# A minibinder on the surface of a bacterial corrinoid adenosyltransferase

The surface this binder covers on a bacterial corrinoid adenosyltransferase has three main parts: a largely hydrophobic patch formed by loops and a short helix, a glycine- and lysine-rich loop near the N terminus, and a C-terminal stretch mixing aromatic and charged side chains. The binder lays 66 residues, in four helices and their connecting loops, across this surface.

Target sequence: MIIIFTGNGKGKTTAAVGTGIRALGAGKKVLMVQFMKVKERSSEYNVIKDLKGFDIYSFGREGFYLPEEELKKNPDLLKAGVKPFSDIDFKLAEEGISFVRQRASEYDLIILDEICVAVYYRLLDTRKITDLLKEFRDKHFILTGRYCPGEIIDMADLVTEMKEVKHYYRKGVKAVKGIDF

Starting binder sequence: QNFSESDRESVKSILKEFIKPKLELEILAYVRENVRDKNVLRLLKLFFRTMGQFDSEAVTFVESLL

Predicted starting complex, target first:
């Protein structure tokens, strides 16, 4: 089964993690591979790190990065410290895919966190993802991220778009620990 | 929008302060408490809007301060 959590709103990664917890409850093993991230320190991570059978790996580096062509459109971001992707970023993304190939046999459910954005930014060719999904047809996949390419959507069995309809930030309410972070 | 070098340096300082792995919302709490300059807020809005790894709530947050 191929599931996509996409859209601009809150909840994409949280929904993937929640589905992973359900899979653990059914006796399944879960692998989460994060792209364009350094190890996350959210409140849910403090619980997940202790869950037997739920493994998390991250393929990214510190800082803020965009495609060079996007920075050319937004030069103030470059001058404010956003950097163009370099060969290191492409290599890390490819290492993430290679890691999934090497380890997929050990797991029942594989979560590719932020993979949709990584493809949208051309860090990974769309074919690298579609080939991976075809190679491991006996596994369940969850893909997360904004801007999911149409070719990947076409392969999915379930696509949920997270849309911000109403938000308490517009009323000046602060972020709430345990709910927002 | 035209941004000054001062605006860009202010945003650079904010990003350096929080470049370490932190939750997006810790950055937003800092901004709410410490950033009042509307041009700095507008450049932060451009940053959050442009970075695909942020959810729309980051833009909504900055808009609430403008």
């Amino acid at each position: 089964m191929i599931i996509i959590f996409t859209g601009n709103g809150k909840g994409k990664t949280t929904a993937a993690v929640g589905t992973g917890i359900r899979a653990l409850g059914a006796g399944k093993k879960v692998l989460m591979v994060q792209f364009m991230k350094v190890k996350e320190r959210s409140s849910e991570y403090n619980v997940i790190k202790d869950l037997k059978g739920f493994d998390i790996y991250s393929f990214g580096r510190e800082g803020f990065y965009l495609p060079e062509e996007e920075l050319k459109k937004n030069p103030d971001l470059l001058k404010a410290g956003v950097k163009p992707f370099s060969d290191i970023d492409f290599k890390l993304a490819e290492e993430g895919i290679s890691f999934v190939r090497q380890r997929a046999s050990e797991y029942d459910l594989i979560i590719l966190d932020e993979i949709c954005v990584a493809v949208y930014y051309r860090l990974l060719d769309t074919r690298k993802i579609t080939d991976l999904l075809k190679e491991f047809r006996d596994k369940h996949f969850i893909l997360t991220g904004r801007y999911c390419p149409g070719e990947i959507i076409d392969m999915a069995d379930l696509v949920t778009e997270m849309k911000e309809v109403k938000h308490y930030y517009r009323k000046g309410v602060k972020a709430v620990k345990g709910i927002d972070f | 929008q035209n941004f000054s070098e001062s605006d860009r340096e202010s945003v650079k300082s904010i990003l350096k302060e929080f470049i370490k792995p932190k939750l997006e919302l810790e950055i937003l709490a800092y901004v709410r408490e410490n950033v009042r300059d509307k041009n700095v807020l507008r450049l932060l809005k451009l940053f959050f809007r442009t970075m695909g790894q942020f959810d729309s709530e980051a833009v909504t947050f900055v808009e609430s301060l403008l």

Binder helices 1 and 3 meet the patch around target Phe64, Leu77 and Ala80. The loop after helix 3 leads into helix 4 beside target Asn8 to Lys12, while helices 2 and 4 reach the target's C-terminal stretch. All structures and binding effects here come from computation, and only experiments could confirm them. Each step makes one edit to the current lead, which is initially the starting binder.

## Step 1: Methionine in place of Arg32

Methionine in place of Arg32, in helix 2, is predicted to be very harmful. The arginine only grazes target Lys174, yet the variant cannot be placed reliably on the target. So light a contact does not explain so large a loss, and the arginine stays.

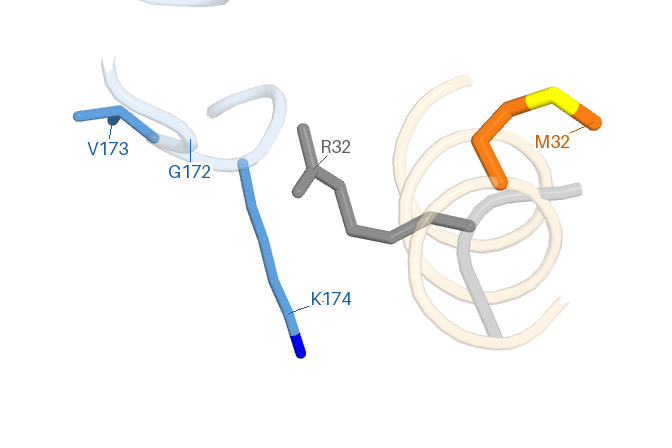
Methionine (orange) in place of Arg32 (gray), with the variant overlaid on the earlier pose near target Gly172, Val173 and Lys174 (blue). The close-ups each come from a single predicted structure, whose polar contacts are dashed; the description keeps to bonds found in a majority of the models.

## Step 2: Lysine in place of Asp55

With lysine in place of Asp55, predicted affinity falls sharply. The aspartate, in the loop before helix 4, lies against target Gly9 and Lys10 and forms a salt bridge with target Lys12. The variant has no dependable binding geometry, plausibly because it brings a positive charge to a loop that already carries two.

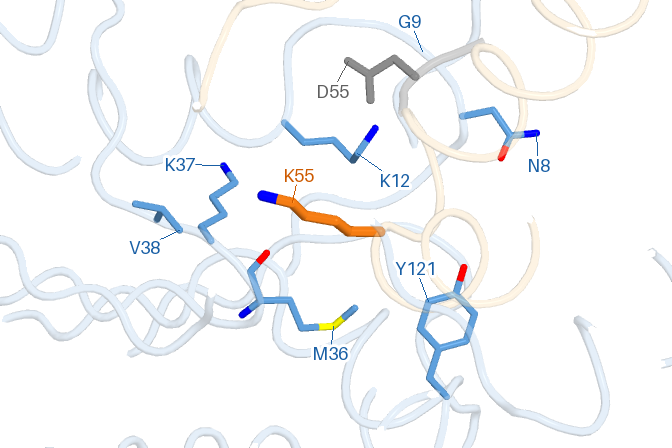
Lysine in place of Asp55, overlaid on the earlier pose, with target residues including Asn8, Gly9 and Lys12.

## Step 3: Leucine in place of Glu57

Leucine in place of Glu57 ranks worse. This helix 4 glutamate pairs with target Lys10, hydrogen-bonds to target His167 and rests against target Tyr169. Leucine can make neither polar interaction, and the variant's placement is uncertain. The site probably suits a polar side chain, and the starting binder remains the current lead.

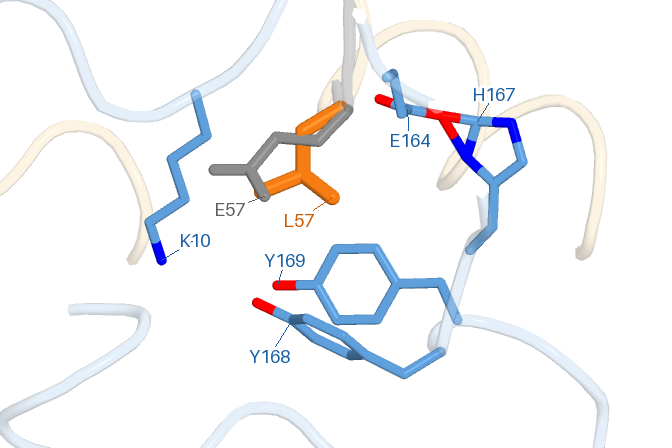
Leucine in place of Glu57, near target Lys10, Glu164, His167 and Tyr169.

## Step 4: Aspartate in place of Leu25

Aspartate in place of Leu25 is predicted to improve binding. From helix 2, the leucine touches target Ala175 and Phe181, whereas the aspartate keeps only the contact with Phe181. Extra packing is thus an unlikely explanation, and the surroundings may simply prefer a charged group. The edit enters the current lead.

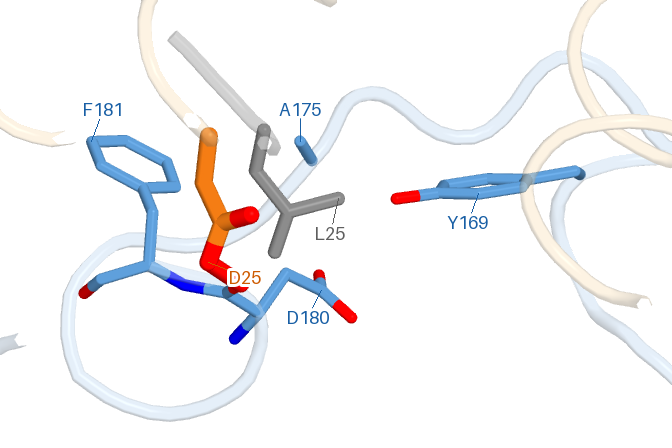
Aspartate in place of Leu25, beside target Tyr169, Ala175, Asp180 and Phe181.

## Step 5: Tryptophan in place of Phe61

Tryptophan in place of Phe61, in helix 4, reduces predicted binding. The larger ring keeps target Tyr169 and also reaches target Lys174 and Ala175. A few contacts appear elsewhere, but binder Phe18 comes away from target Phe64. Accommodating the ring may shift the binder at a cost, and the edit is dropped.

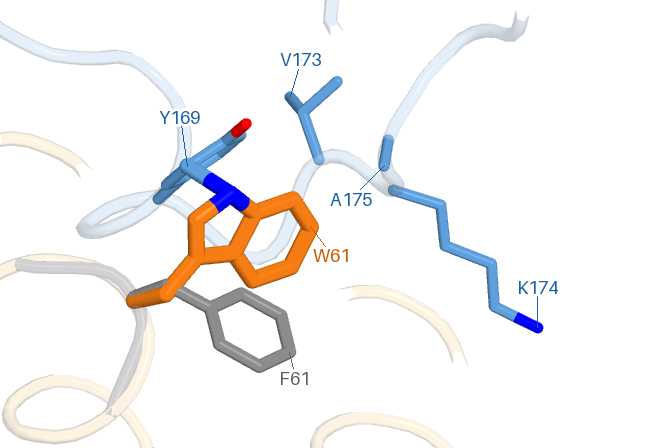
Tryptophan in place of Phe61, with target Tyr169, Val173, Lys174 and Ala175.

## Step 6: Methionine in place of Pro21

With methionine in place of Pro21, predicted affinity rises greatly. The proline, in the loop after helix 1, only brushes target Arg41, while the methionine hydrogen-bonds to it through the backbone. Binder Leu23 also settles against target Ser43 and Phe181, although binder Asp25 nears the like charge of target Asp180. Removing proline's constraining ring probably lets the loop fit better. The current lead now carries Asp25 and Met21.

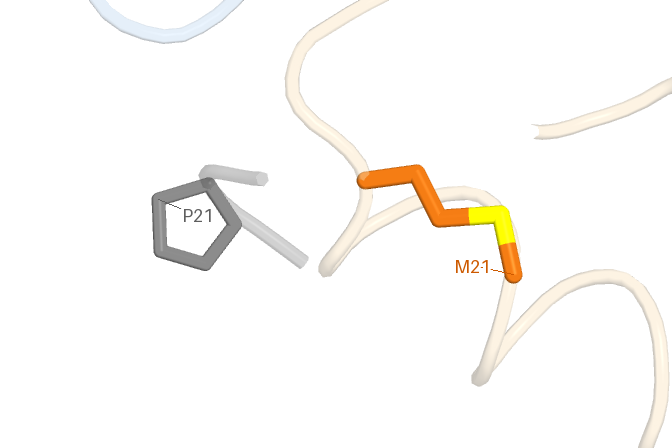
Methionine in place of Pro21, with the old binder overlaid on the new pose and no target residue near enough to draw.

## Step 7: Alanine in place of Glu26

Alanine in place of Glu26 leaves predicted binding essentially unchanged. Trimming this helix 2 side chain removes most of its contact with target Phe181. Binder Ile19 and Leu23 lose some packing too, while binder Glu57 gains target Tyr169. The glutamate looks dispensable, but the edit offers no advantage and is not kept.

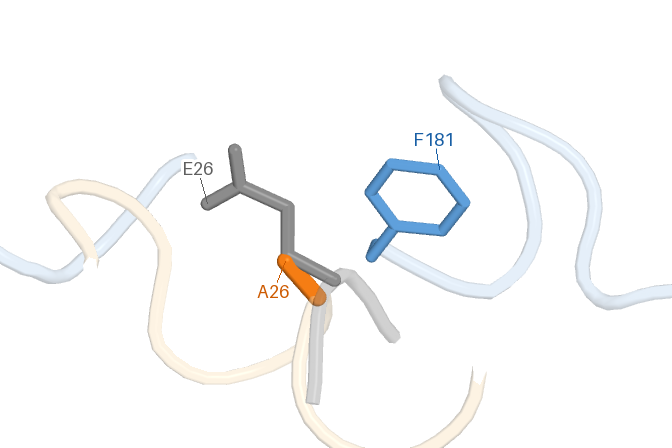
Alanine in place of Glu26, next to target Phe181.

## Step 8: Threonine in place of Lys20

Threonine in place of Lys20 is predicted to be harmless, though no help. Either residue, at the end of helix 1, merely skims target Arg41, which suggests that neither length nor charge matters much here. The current lead keeps its lysine.

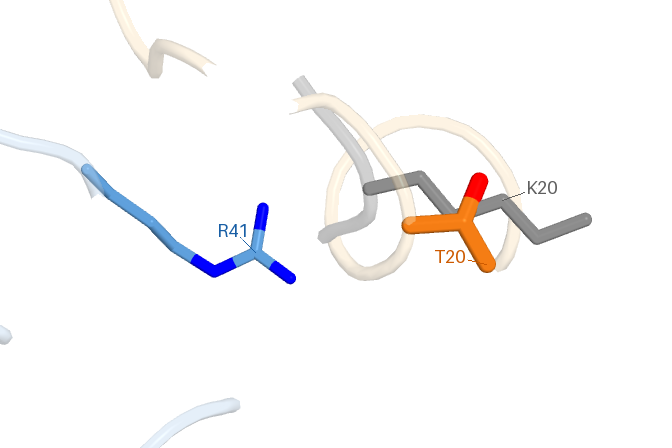
Threonine in place of Lys20, near target Arg41.

## Step 9: Leucine in place of Lys12

Leucine in place of the binder's Lys12 is predicted to impair binding. Both side chains rest on target Ala80 from helix 1, and the only other change is an added contact between binder Glu57 and target Tyr169. The contacts leave the loss unexplained, and the edit is set aside.

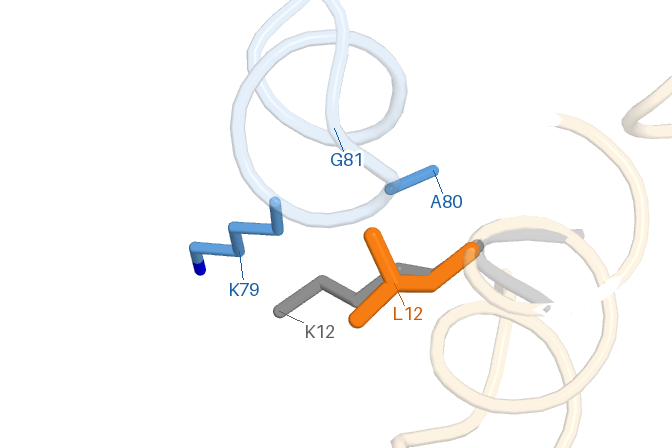
Leucine in place of binder Lys12, beside target Lys79, Ala80 and Gly81.

## Step 10: Tryptophan in place of Phe61, with Met21 present

Tryptophan in place of Phe61, now on a binder carrying Met21, ranks about level with the current lead. The ring keeps target Tyr169 and adds Ala175, while binder Leu23 and Glu26 lose target Phe181. This time binder Phe18 gives up no contact, so the cost of tryptophan may depend on how the rest of the binder sits. Phenylalanine stays.

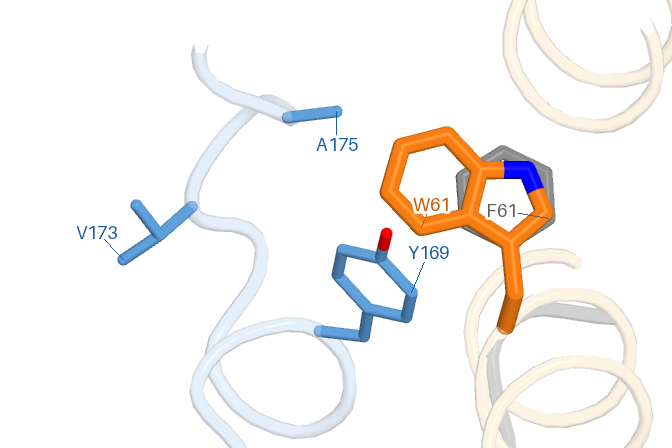
Tryptophan in place of Phe61, with target Tyr169, Val173 and Ala175.

## Step 11: Glutamine in place of Lys22

Glutamine in place of Lys22 makes little difference to predicted affinity. The lysine hovers at the edge of target Glu40, Arg41, Ser42 and Asn46. Glutamine lies more closely against Arg41, but binder Ile19 and Met21 lose their backbone hydrogen bonds to that arginine. The loop seems to trade one set of contacts for another, and the edit is not retained.

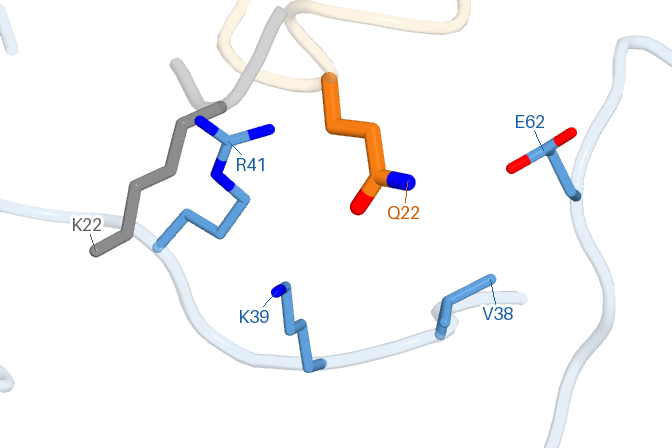
Glutamine in place of Lys22, with the old binder overlaid on the new pose near target Val38, Lys39, Arg41 and Glu62.

## Step 12: Methionine in place of Gln53

With methionine in place of Gln53, predicted binding is about the same. From the loop after helix 3, glutamine touches target Met36, and methionine extends this to target Lys37 and Glu114. Meanwhile binder Leu23 and Glu26 leave target Phe181, which may offset any gain. The current lead stands.

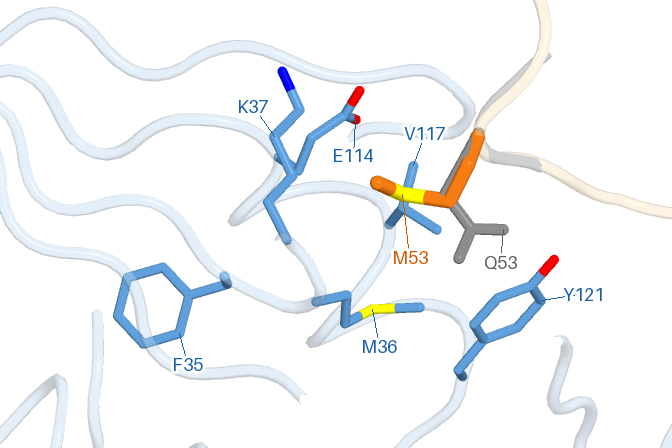
Methionine in place of Gln53, among target residues including Met36, Lys37 and Glu114.

## Step 13: Serine in place of Leu23

Serine in place of Leu23 is predicted to be helpful. The leucine lies against target Ser43 and Phe181, which the serine hardly reaches. Its neighbour Lys22, however, now meets target Ser43 and forms a hydrogen bond between the two backbones, while the bond from binder Met21 to target Arg41 disappears. A smaller side chain may let the loop settle more favorably. Ser23 joins Met21 and Asp25 in the current lead.

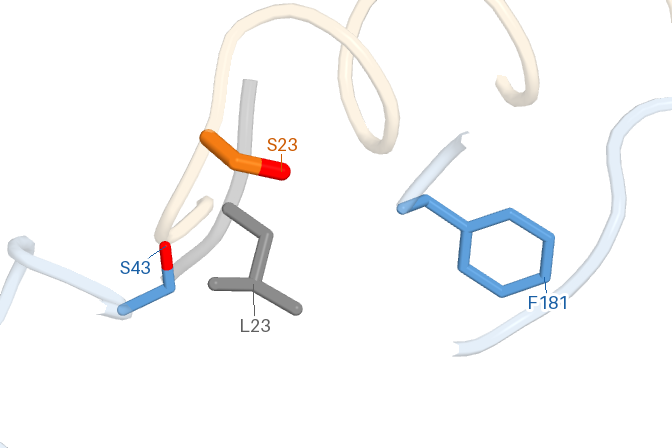
Serine in place of Leu23, near target Ser43 and Phe181.

## Step 14: Tryptophan in place of Met51

Tryptophan in place of Met51 ranks far worse. Just past helix 3, the methionine fits against target Phe64 and Leu66. Tryptophan keeps both and adds target Tyr65, but binder Phe54 loses target Phe64 and binder Thr50 loses target Glu70. The rigid, bulky ring probably disturbs packing that a flexible chain allows, and methionine is retained.

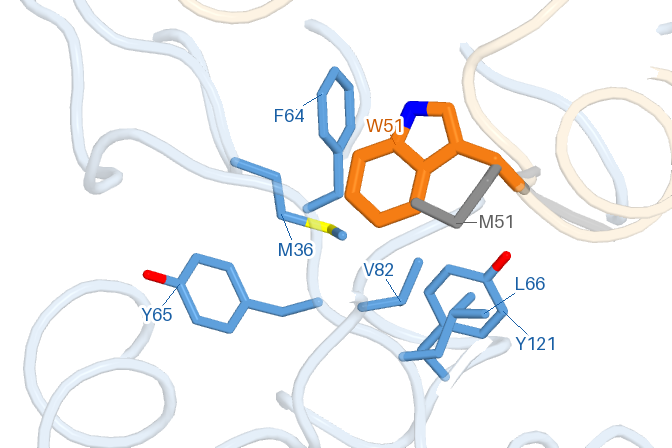
Tryptophan in place of Met51, with target residues including Phe64, Tyr65 and Leu66.

## Step 15: Tyrosine in place of Arg8

Tyrosine in place of Arg8 is predicted to be neutral. The helix 1 arginine forms a salt bridge with target Asp76 but sits near the positive charge of target Lys79. Tyrosine hydrogen-bonds to the same aspartate, avoids the repulsion and also touches target Ala80, though binder Thr50 and Gln53 lose contacts. These changes may roughly cancel, and arginine remains.

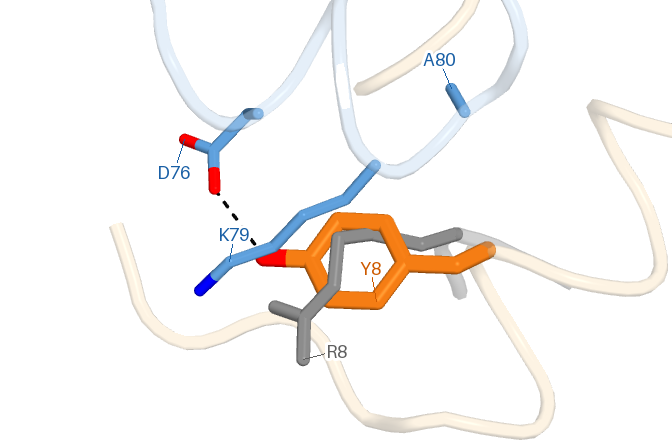
Tyrosine in place of Arg8, beside target Asp76, Lys79 and Ala80.

## Step 16: Alanine in place of Leu43

With alanine in place of Leu43, predicted binding is severely reduced. The helix 3 leucine makes only glancing contact with target Asp76, Leu77 and Ala80. Alanine makes no lasting contact, and binder Gln53 loses its hold on target Met36. Leucine, which is kept, may support the binder's own helix packing, though the interface contacts cannot establish that.

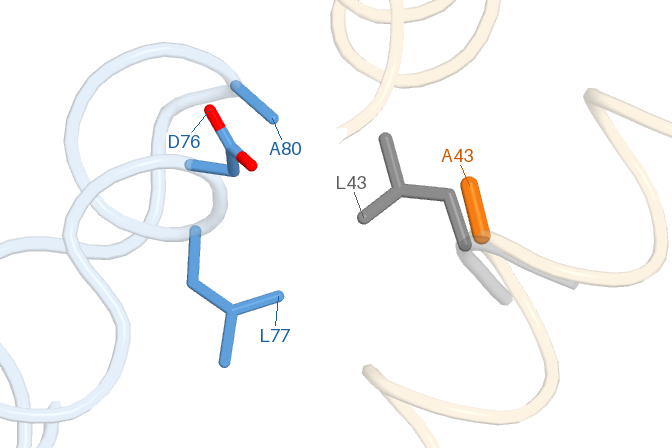
Alanine in place of Leu43, near target Asp76, Leu77 and Ala80.

## Step 17: Glutamine in place of Glu57

Glutamine in place of Glu57 leaves predicted affinity about where it was. In the current lead, the glutamate touches target Gly9, Lys10, Glu164 and His167. Glutamine keeps only the backbone hydrogen bond to Glu164, but no longer sets a negative charge beside it. Taken with the leucine result on the starting binder, this suggests that polarity matters more than charge. The edit is not carried forward.

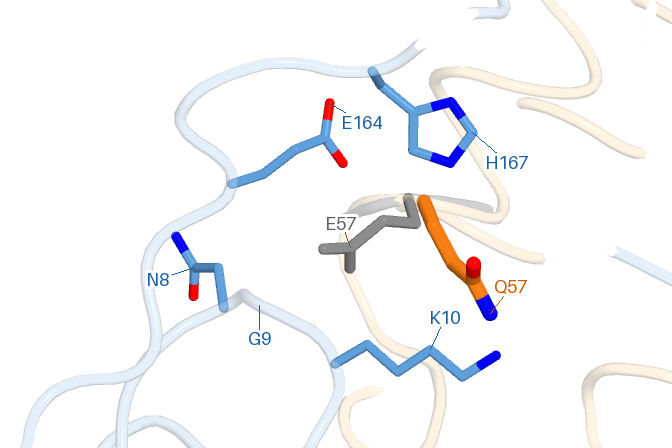
Glutamine in place of Glu57, with target Asn8, Gly9, Lys10, Glu164 and His167.

## Step 18: Tryptophan in place of Asp55

Tryptophan in place of Asp55 is predicted to be harmful. It still lies against target Gly9 and Lys10 but forfeits the salt bridge to target Lys12, and binder Kys22 loses target Ser43. Both replacements tried here remove the negative charge and both rank worse, so that charge probably matters. Aspartate stays.

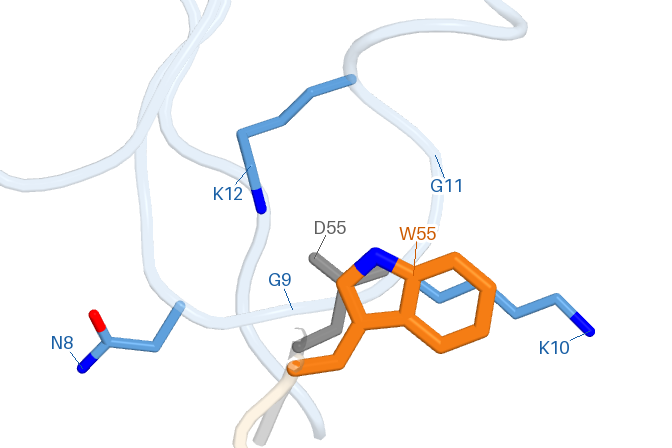
Tryptophan in place of Asp55, alongside target Asn8 through Lys12.

## The final design: Met21, Ser23 and Asp25

The best design overall is the one from step 13, with methionine in place of Pro21, serine in place of Leu23 and aspartate in place of Leu25. It ranks far better than the start, and its interface is predicted with confidence.

Final binder sequence: QNFSESDRESVKSILKEFIKMKSEDEILAYVRENVRDKNVLRLLKLFFRTMGQFDSEAVTFVESLL

In this model, binder Asp25 forms a salt bridge with target Lys10. That pairing is not seen when the edit is first made, but it offers a possible reason why an acid suits the position.

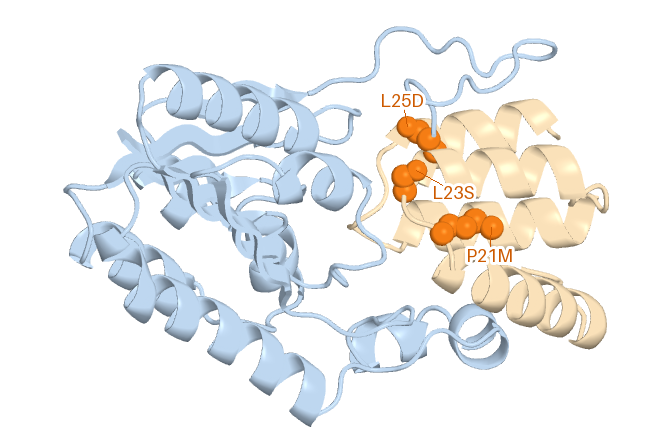
The whole final complex, with the target in pale blue, the binder in pale orange and the side chains of binder Met21, Ser23 and Asp25 as orange spheres.

## What this target wants from a binder

The predictions favor hydrophobic cover over target Phe64, Leu66 and Leu77, supplied by binder Leu15, Phe18, Ile19, Leu46, Phe47, Met51 and Phe54. Of these only position 51 is varied, and it strongly prefers methionine to tryptophan. At the target's lysine-rich loop, they favor aspartate at binder positions 25 and 55 and a polar residue, glutamate or glutamine, at 57. Binder Ser56 and Thr60 add hydrogen bonds nearby but are untested.

Beside target Arg41 and Ser43, the models favor a binder loop able to offer its backbone, with methionine over proline at 21 and small, polar serine over leucine at 23. Binder positions 8, 20, 22, 26 and 53 each tolerate the one replacement tried.

The binder edits to avoid are a positive or bulky residue at 55, leucine at 57 and a large ring at 51, while tryptophan at 61 is at best neutral despite its wider reach. The predictions also favor keeping binder Lys12, Arg32 and Leu43, whose modest target contacts give little warning of the cost of replacing them.